# Minibinder changes against the 3-isopropylmalate dehydratase small subunit

Target, the bacterial 3-isopropylmalate dehydratase small subunit: MILQGNAVKVGRNIDTDQIIPAQYLTLTDSKELGKHCLEGYEKDFPKLLDDETIIFAEENFGCGSSREHAPFAIKGAGVKAVVAKSFARIFFRNAINLGLTVIESPEAVNDVEKGDKIKINADKGKIYNKTKNKNYDFSPFPKIIKEILMADGVTGYFKERKS

Starting binder: KADELLKVLFELLVKKLEKVGLSEEDFKGAFDLALDVYMEYIENGADVDIDVSDYSINISPDEIEEILEEAIELIDNQ

Structure prediction before any mutation:
């Protein structure tokens, strides 16, 4: 499982209202929600997000309300992964359930700068910073978590099990 | 050991649910529980303190607790 993108950075304690403001919770389409991803953090932040983006965050990303709209909006923005120092537990679970790759790597968060070109090898537990010619470690996912992420979430994994 | 606990617990839960009719909702509930136990085990080790009644799974909380205890015992004996 190889992921690539350009780094964008956010701070600590990014809560679900910052990820997706409450006024958009009536939207049901992932891509429509994605147009407003991180709008509560910074008004124009959604313009920084696309399918070549990896978000780097400090501690406790996804705190507050545990609405699935938050990881759903991040996926809808096209974001490849979120790398953080830590995640709120229920956000981490909801992200895996929806097939959003979430990685805990304090080392990477401390060193990666906005705009750095990033490659992630999830099988090896390595994050490569191609801009700085450095790499960082993270704990590889258990096999079942990788399988769920590759199936685009738990619903996809359940359907594949029947095959 | 935490990786194996996730696998064993999830497999035991799914096996039990298959006997009573496994739905997608039950499958998700079983994975939610197994994933929360996995994260708790990483933080606190074998002393996993989770209220199994908080999970919507189509087997009784007593049966879920029994399965959880069995899974922890299996990985601790390896």
């Amino acid at each position: 499982m190889i992921l690539q993108g350009n780094a964008v950075k956010v701070g600590r304690n990014i809560d679900t209202d910052q990820i997706i403001p409450a006024q958009y919770l009536t939207l049901t389409d992932s891509k429509e929600l994605g147009k407003h991803c991180l709008e509560g953090y910074e008004k124009d932040f959604p313009k920084l997000l696309d399918d070549e983006t990896i978000i780097f965050a400090e501690e406790n990303f996804g705190c507050g309300s545990s609405r699935e709209h938050a990881p759903f909006a991040i996926k809808g923005a096209g974001v490849k992964a979120v790398v953080a120092k830590s995640f709120a537990r229920i956000f981490f679970r909801n992200a895996i359930n929806l097939g959003l790759t979430v990685i805990e790597s304090p080392e990477a968060v401390n060193d990666v700068e906005k705009g750095d070109k990033i490659k992630i090898n999830a099988d090896k537990g390595k994050i490569y910073n191609k801009t700085k010619n450095k790499n960082y470690d993270f704990s590889p996912f258990p096999k079942i978590i990788k399988e769920i992420l590759m199936a685009d979430g738990v619903t996809g994994y359940f359907k594949e099990r029947k095959s | 050991k935490a990786d194996e606990l996730l696998k064993v617990l999830f497999e035991l839960l799914v096996k039990k649910l298959e006997k009573v009719g496994l739905s997608e909702e039950d499958f998700k509930g079983a994975f939610d529980l197994a994933l929360d136990v996995y994260m708790e085990y990483i933080e606190n080790g074998a002393d996993v303190d989770i209220d199994v009644s908080d999970y919507s799974i189509n087997i009784s909380p007593d049966e879920i607790e029994e399965i959880l205890e069995e899974a922890i015992e299996l990985i601790d004996n390896q």

All structures and binding outcomes here were predicted by modeling, not measured.

## L22Q/M39W

L22Q/M39W was predicted to diminish binding, so the starting binder remained the template. Gln22, in the binder's loop, still lay against target Phe158, and Trp39, on helix 2, kept methionine's contacts with target Arg89 and Phe92. However, binder Phe31, Leu35 and Asp36 each lost some packing, suggesting that the bulky indole may have unsettled the helix.

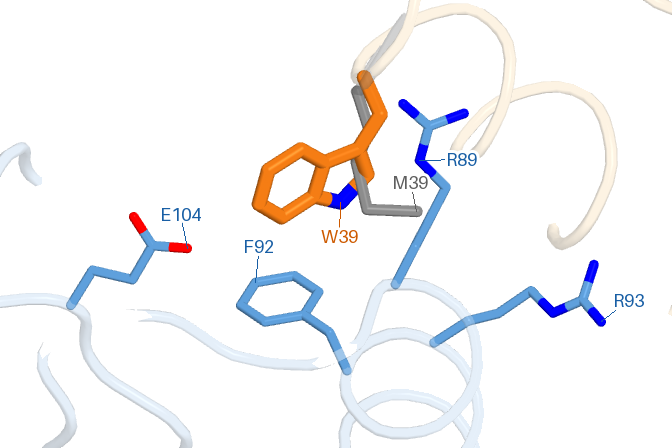
M39W near target Arg89, Phe92, Arg93 and Glu104, with the old side chain gray, the new one orange and target residues blue. Throughout, dashed lines are the polar contacts of just the one model drawn; the text follows the consensus of the predictions, so the two can differ.

## F10Q/D36E

F10Q/D36E left predicted binding essentially unchanged and was not kept. Gln10, on helix 1, touched target Ile144 as phenylalanine had. The longer Glu36 formed salt bridges with target Arg89 and Arg93, where aspartate had reached only Arg93. Binder Phe27 and Phe31 lost some packing, perhaps offsetting that gain.

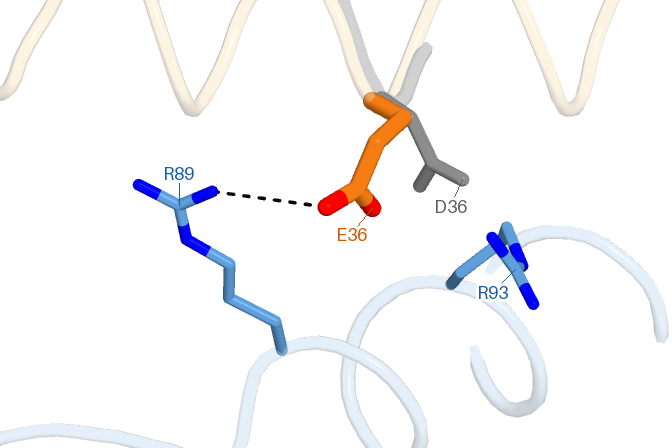
D36E beside target Arg89 and Arg93.

## F10W/F27I

F10W/F27I was computed to be strongly unfavorable. Trp10 kept target Ile144 and added Tyr157. On helix 2, however, Phe27 had spanned target Val154, Tyr157, Phe158 and Arg161, and Ile27 reached only Phe158. Binder Glu24 and Lys28 also lost packing. A short, branched side chain probably could not cover the surface that the ring had.

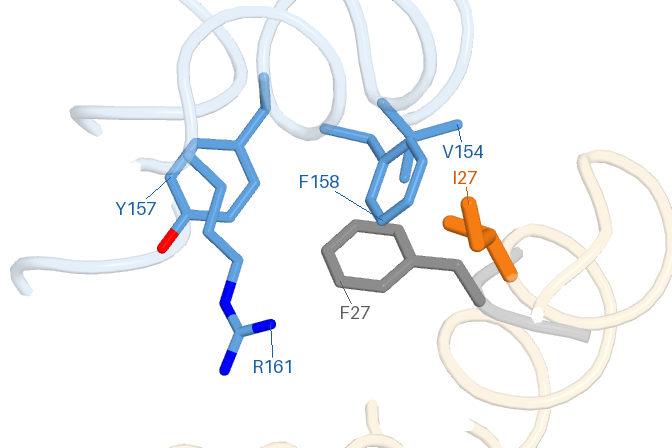
F27I with target Val154, Tyr157, Phe158 and Arg161.

## F27K/F31Y

Predicted binding fell sharply with F27K/F31Y. No reliable bound arrangement emerged, so the new contacts were unknown. Binder Phe27 had sat against the target's Tyr157 and Phe158, and Phe31 against its Ile96, Ile148 and Val154. Burying a charge or a hydroxyl on these largely nonpolar surfaces could have been costly.

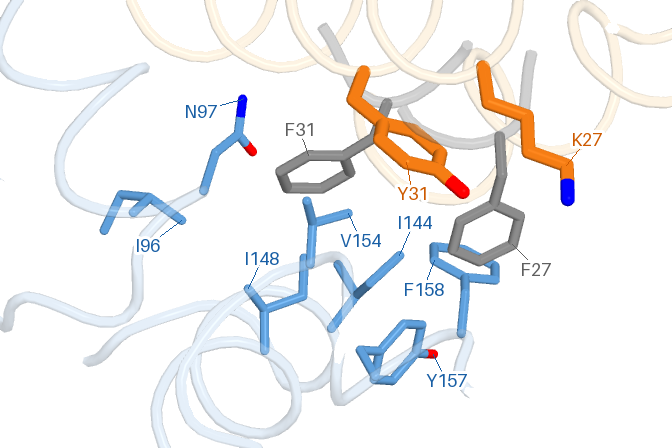
F27K/F31Y with target Ile96, Asn97, Ile144, Ile148, Val154, Tyr157 and Phe158.

## L6F/E40D

L6F/E40D was predicted to diminish binding greatly. Leu6, on helix 1, had nestled against target Pro142, Ile144 and Ile145. Phe6 lost the proline, while binder Leu35 lost target Ile145. Asp40 preserved glutamate's salt bridge to target Arg89, making a poorly fitting ring at position 6 the likelier cause.

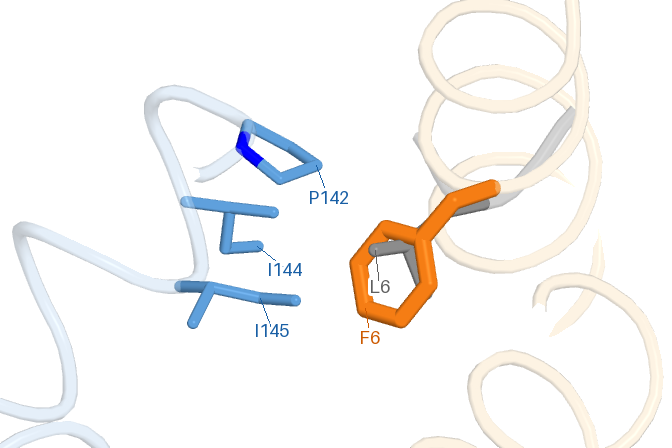
L6F against target Pro142, Ile144 and Ile145.

## K28S/L35N

The K28S/L35N mutant was also computed to be highly unfavorable. Both changes shortened contacts from helix 2. Ser28 only grazed target Val154, on which lysine had rested. Leu35 had fitted against target Arg93, Ile96 and Ile145, whereas Asn35 merely brushed Phe92, Arg93 and Ile145. A small polar amide seemed a poor match for this greasy patch.

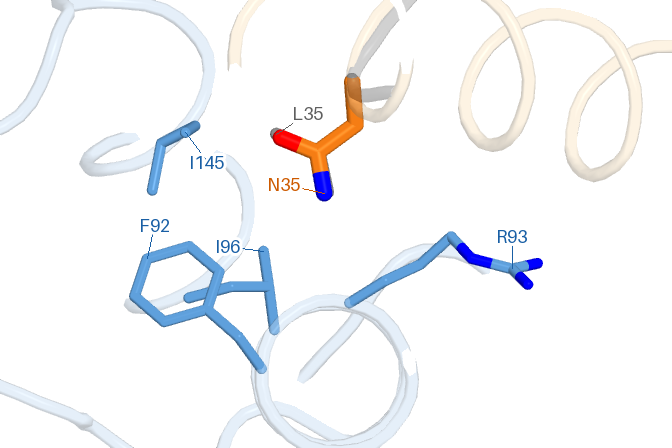
L35N among target Phe92, Arg93, Ile96 and Ile145.

## L6K/F27L

L6K/F27L brought a large drop in predicted binding. The model could not place this mutant with confidence. Lys6 introduced a charge where leucine had met target Pro142, Ile144 and Ile145, and Leu27 removed the ring that had covered target Tyr157 and Phe158. Either change could have been responsible.

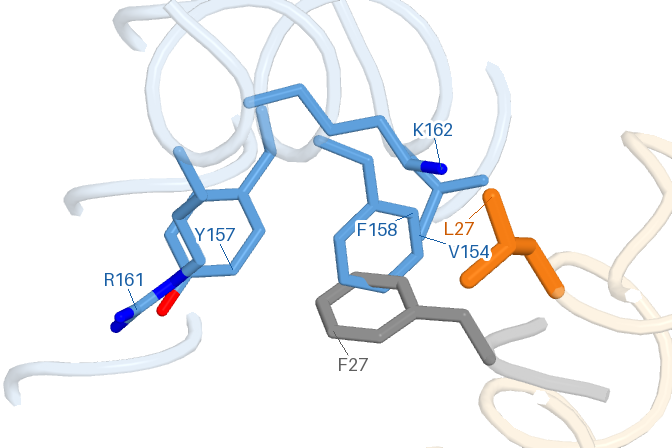
F27L near target Val154, Tyr157, Phe158, Arg161 and Lys162.

## L6I/D32S

L6I/D32S was predicted to boost binding and became the template. Ile6 retained leucine's contacts with target Pro142, Ile144 and Ile145. Ser32 kept aspartate's hydrogen bond to target Asn97 but no longer packed against Arg93. Farther along helix 2, binder Tyr38 gained target Ile145 and Met39 gained target Arg93. These smaller or reshaped side chains may have let the helix settle closer.

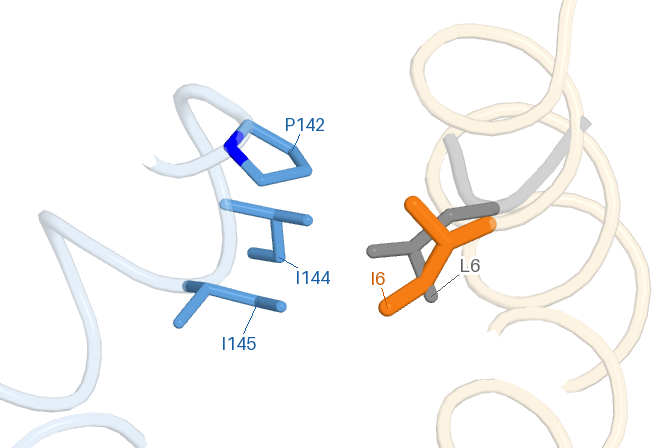
L6I against target Pro142, Ile144 and Ile145.

## I6Y/E43M

On the new template, I6Y/E43M was computed to be very unfavorable. Its position on the target was too uncertain to assign contacts. Tyr6 put a large ring where isoleucine had met target Pro142, Ile144 and Ile145, echoing the Phe6 mutant. Met43 removed the charge that had paired with target Arg89, which may have added to the cost.

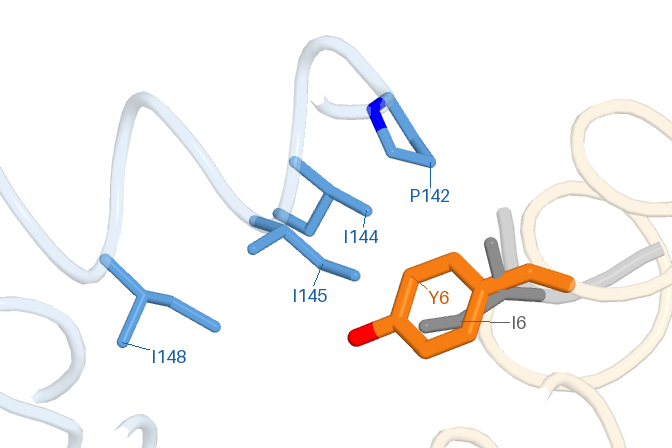
I6Y near target Pro142, Ile144, Ile145 and Ile148.

## M39Q/E40L

M39Q/E40L was computed to be favorable, and both changes joined the template. Gln39 kept methionine's packing on target Arg89 and Phe92, gave up Arg93, and added a hydrogen bond to the Arg89 backbone. Leu40 traded glutamate's salt bridge for packing against the same arginine, and binder Ser32 picked up target Arg93. Arginine has a nonpolar stem as well as a charged tip, and this pair appeared to exploit its stem and backbone.

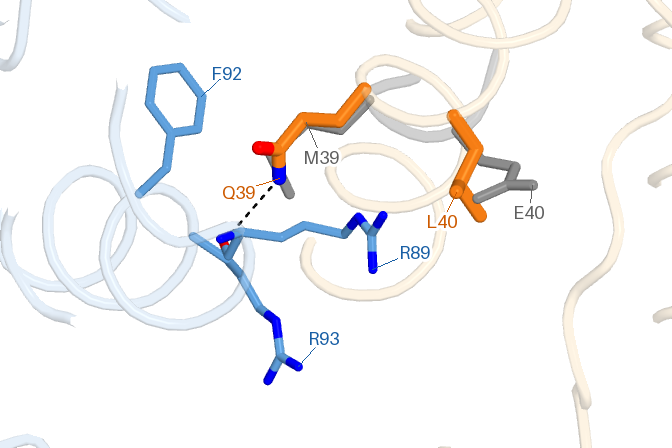
M39Q/E40L beside target Arg89, Phe92 and Arg93.

## F31G/Y38N

F31G/Y38N was predicted to diminish binding severely. Binder Phe31 had by then filled the space among target Ile96, Ile144, Ile148 and Val154, whereas Gly31 only skimmed Asn97. Asn38 made no lasting contact where tyrosine had covered target Pro142 and Ile145. Binder Gln39 also lost its hydrogen bond to the target backbone. Removing the rings probably hollowed out the interface, and glycine may also have loosened helix 2.

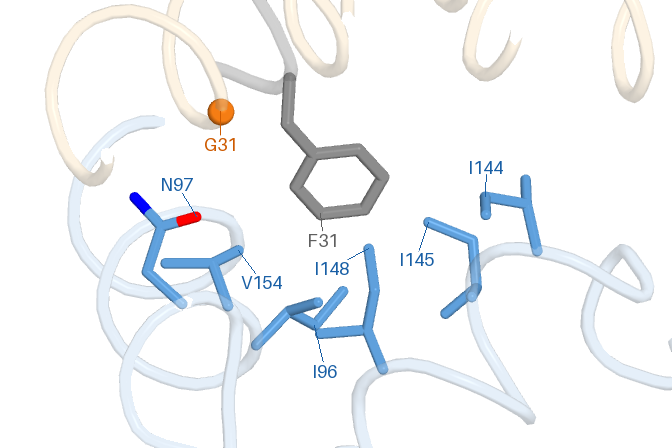
F31G with target Ile96, Asn97, Ile144, Ile145, Ile148 and Val154.

## V14T/F31H

V14T/F31H was computed to be strongly unfavorable. Thr14, on helix 1, hardly reached target Arg161, just like valine. His31 gained a hydrogen bond to target Asn97 but, of phenylalanine's nonpolar partners, kept only Ile148. The polar bond apparently could not repay that lost packing.

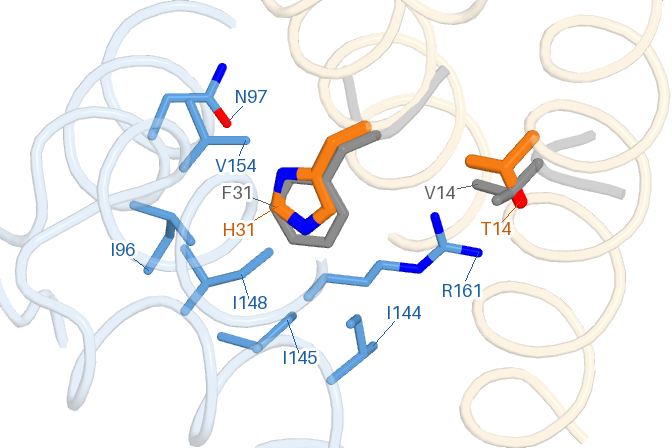
V14T/F31H with target Ile96, Asn97, Ile144, Ile145, Ile148, Val154 and Arg161.

## Y38R/Q39F

Y38R/Q39F cut predicted binding substantially. Arg38 scarcely met target Pro142 and lost Ile145, both of which tyrosine had covered. Phe39 still touched target Arg89 and Phe92 but could not make glutamine's hydrogen bond to the backbone. As with Trp39, an aromatic side chain here reached no new partner.

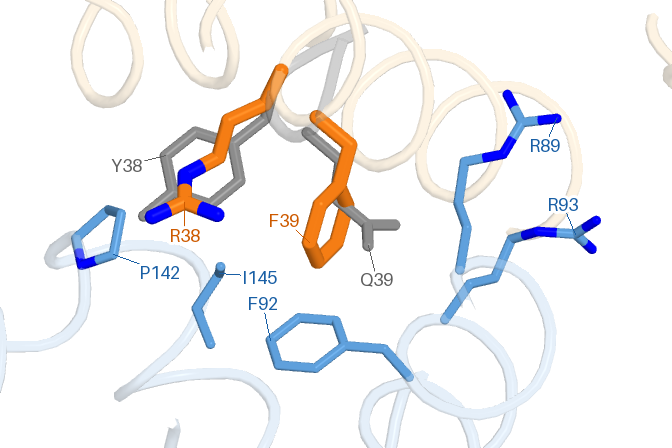
Y38R/Q39F near target Arg89, Phe92, Arg93, Pro142 and Ile145.

## K7E/L35I

K7E/L35I was predicted to boost binding and was adopted as the template. Lys7, on helix 1, had made no persistent contact. Glu7 hydrogen-bonded to the backbone of target Lys143 and Ile144 and packed against Ile144. Those residues begin a helix, where exposed backbone NH groups often suit a carboxylate. Ile35 kept target Arg93 and Ile96 and exchanged Ile145 for Phe92. The new hydrogen bonds were a plausible source of the gain, though neither change was tried alone.

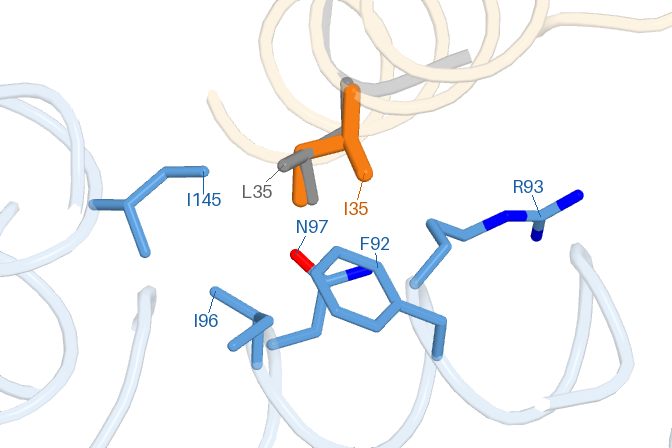
L35I among target Phe92, Arg93, Ile96, Asn97 and Ile145.

## V14F/S23G

V14F/S23G was computed to be unfavorable. Phe14 packed against target Arg161, which valine had only approached, and binder Glu11 gained a salt bridge to it. In exchange, binder Glu18 lost its salt bridge and Phe27 its packing with that arginine. In the loop, Gly23 remained as marginal to target Phe158 as serine had been. The new ring may have drawn the arginine away from better partners.

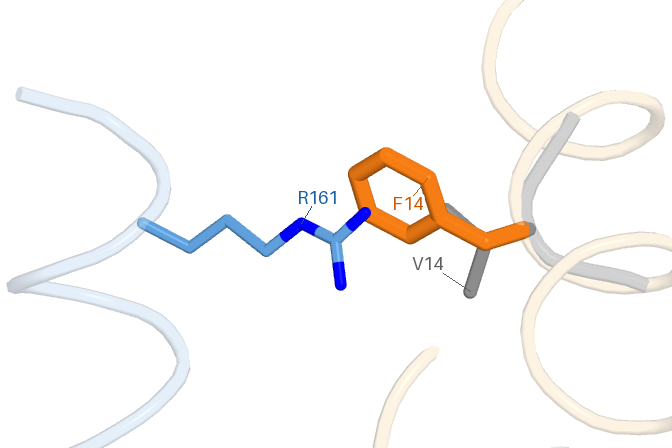
V14F beside target Arg161.

## F31K/L40F

Predicted binding dropped steeply with F31K/L40F. No dependable complex was obtained. Lys31 put a charge where phenylalanine had been surrounded by target Ile96, Ile144, Ile145, Ile148 and Val154, which seemed the likelier problem. Phe40 replaced the leucine lying along target Arg89, and its effect could not be separated.

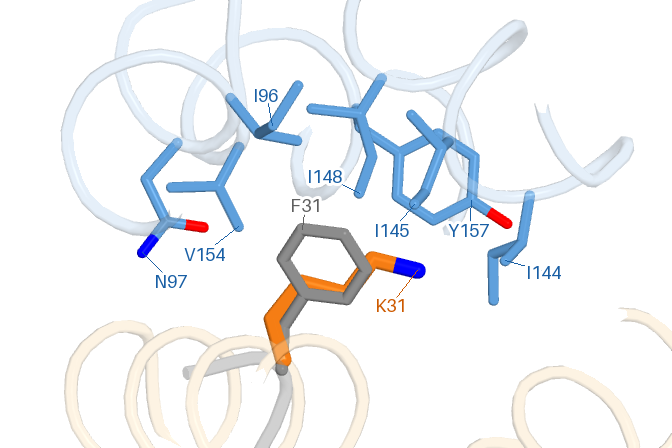
F31K with target Ile96, Asn97, Ile144, Ile145, Ile148, Val154 and Tyr157.

## Final design

The best design carried L6I/K7E/D32S/L35I/M39Q/E40L and was predicted to bind far better than the start, with a confidently modeled interface.

Final binder: KADELIEVLFELLVKKLEKVGLSEEDFKGAFSLAIDVYQLYIENGADVDIDVSDYSINISPDEIEEILEEAIELIDNQ

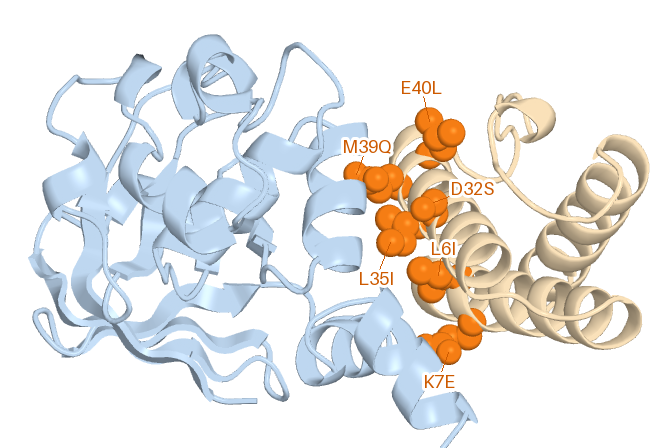
The final complex, with the target pale blue, the binder pale orange and side chains that differ from the start as orange spheres.

## What the predictions favored

Because changes came in pairs, preferences at single positions were inferred. The predictions favored a nonpolar core built on binder Phe31, among the target's isoleucines and Val154, and Phe27, across target Tyr157 and Phe158. Every mutant that replaced either ring was computed to be strongly unfavorable. Around them, the predictions favored leucine or isoleucine at binder positions 6 and 35, and Tyr38 over target Pro142 and Ile145.

At the rim, they favored polar groups with definite partners: binder Glu7 at the target's Lys143 and Ile144 backbone, Ser32 at target Asn97, and Gln39 at the target's Arg89 backbone, with Leu40 alongside. Binder Glu18, Asp36 and Glu43 kept their salt bridges to target Arg161, Arg93 and Arg89, respectively.

The predictions argued against charged or small polar side chains in the core, rings at binder positions 6, 14 and 39, and any new hydrogen bond bought at the cost of core packing.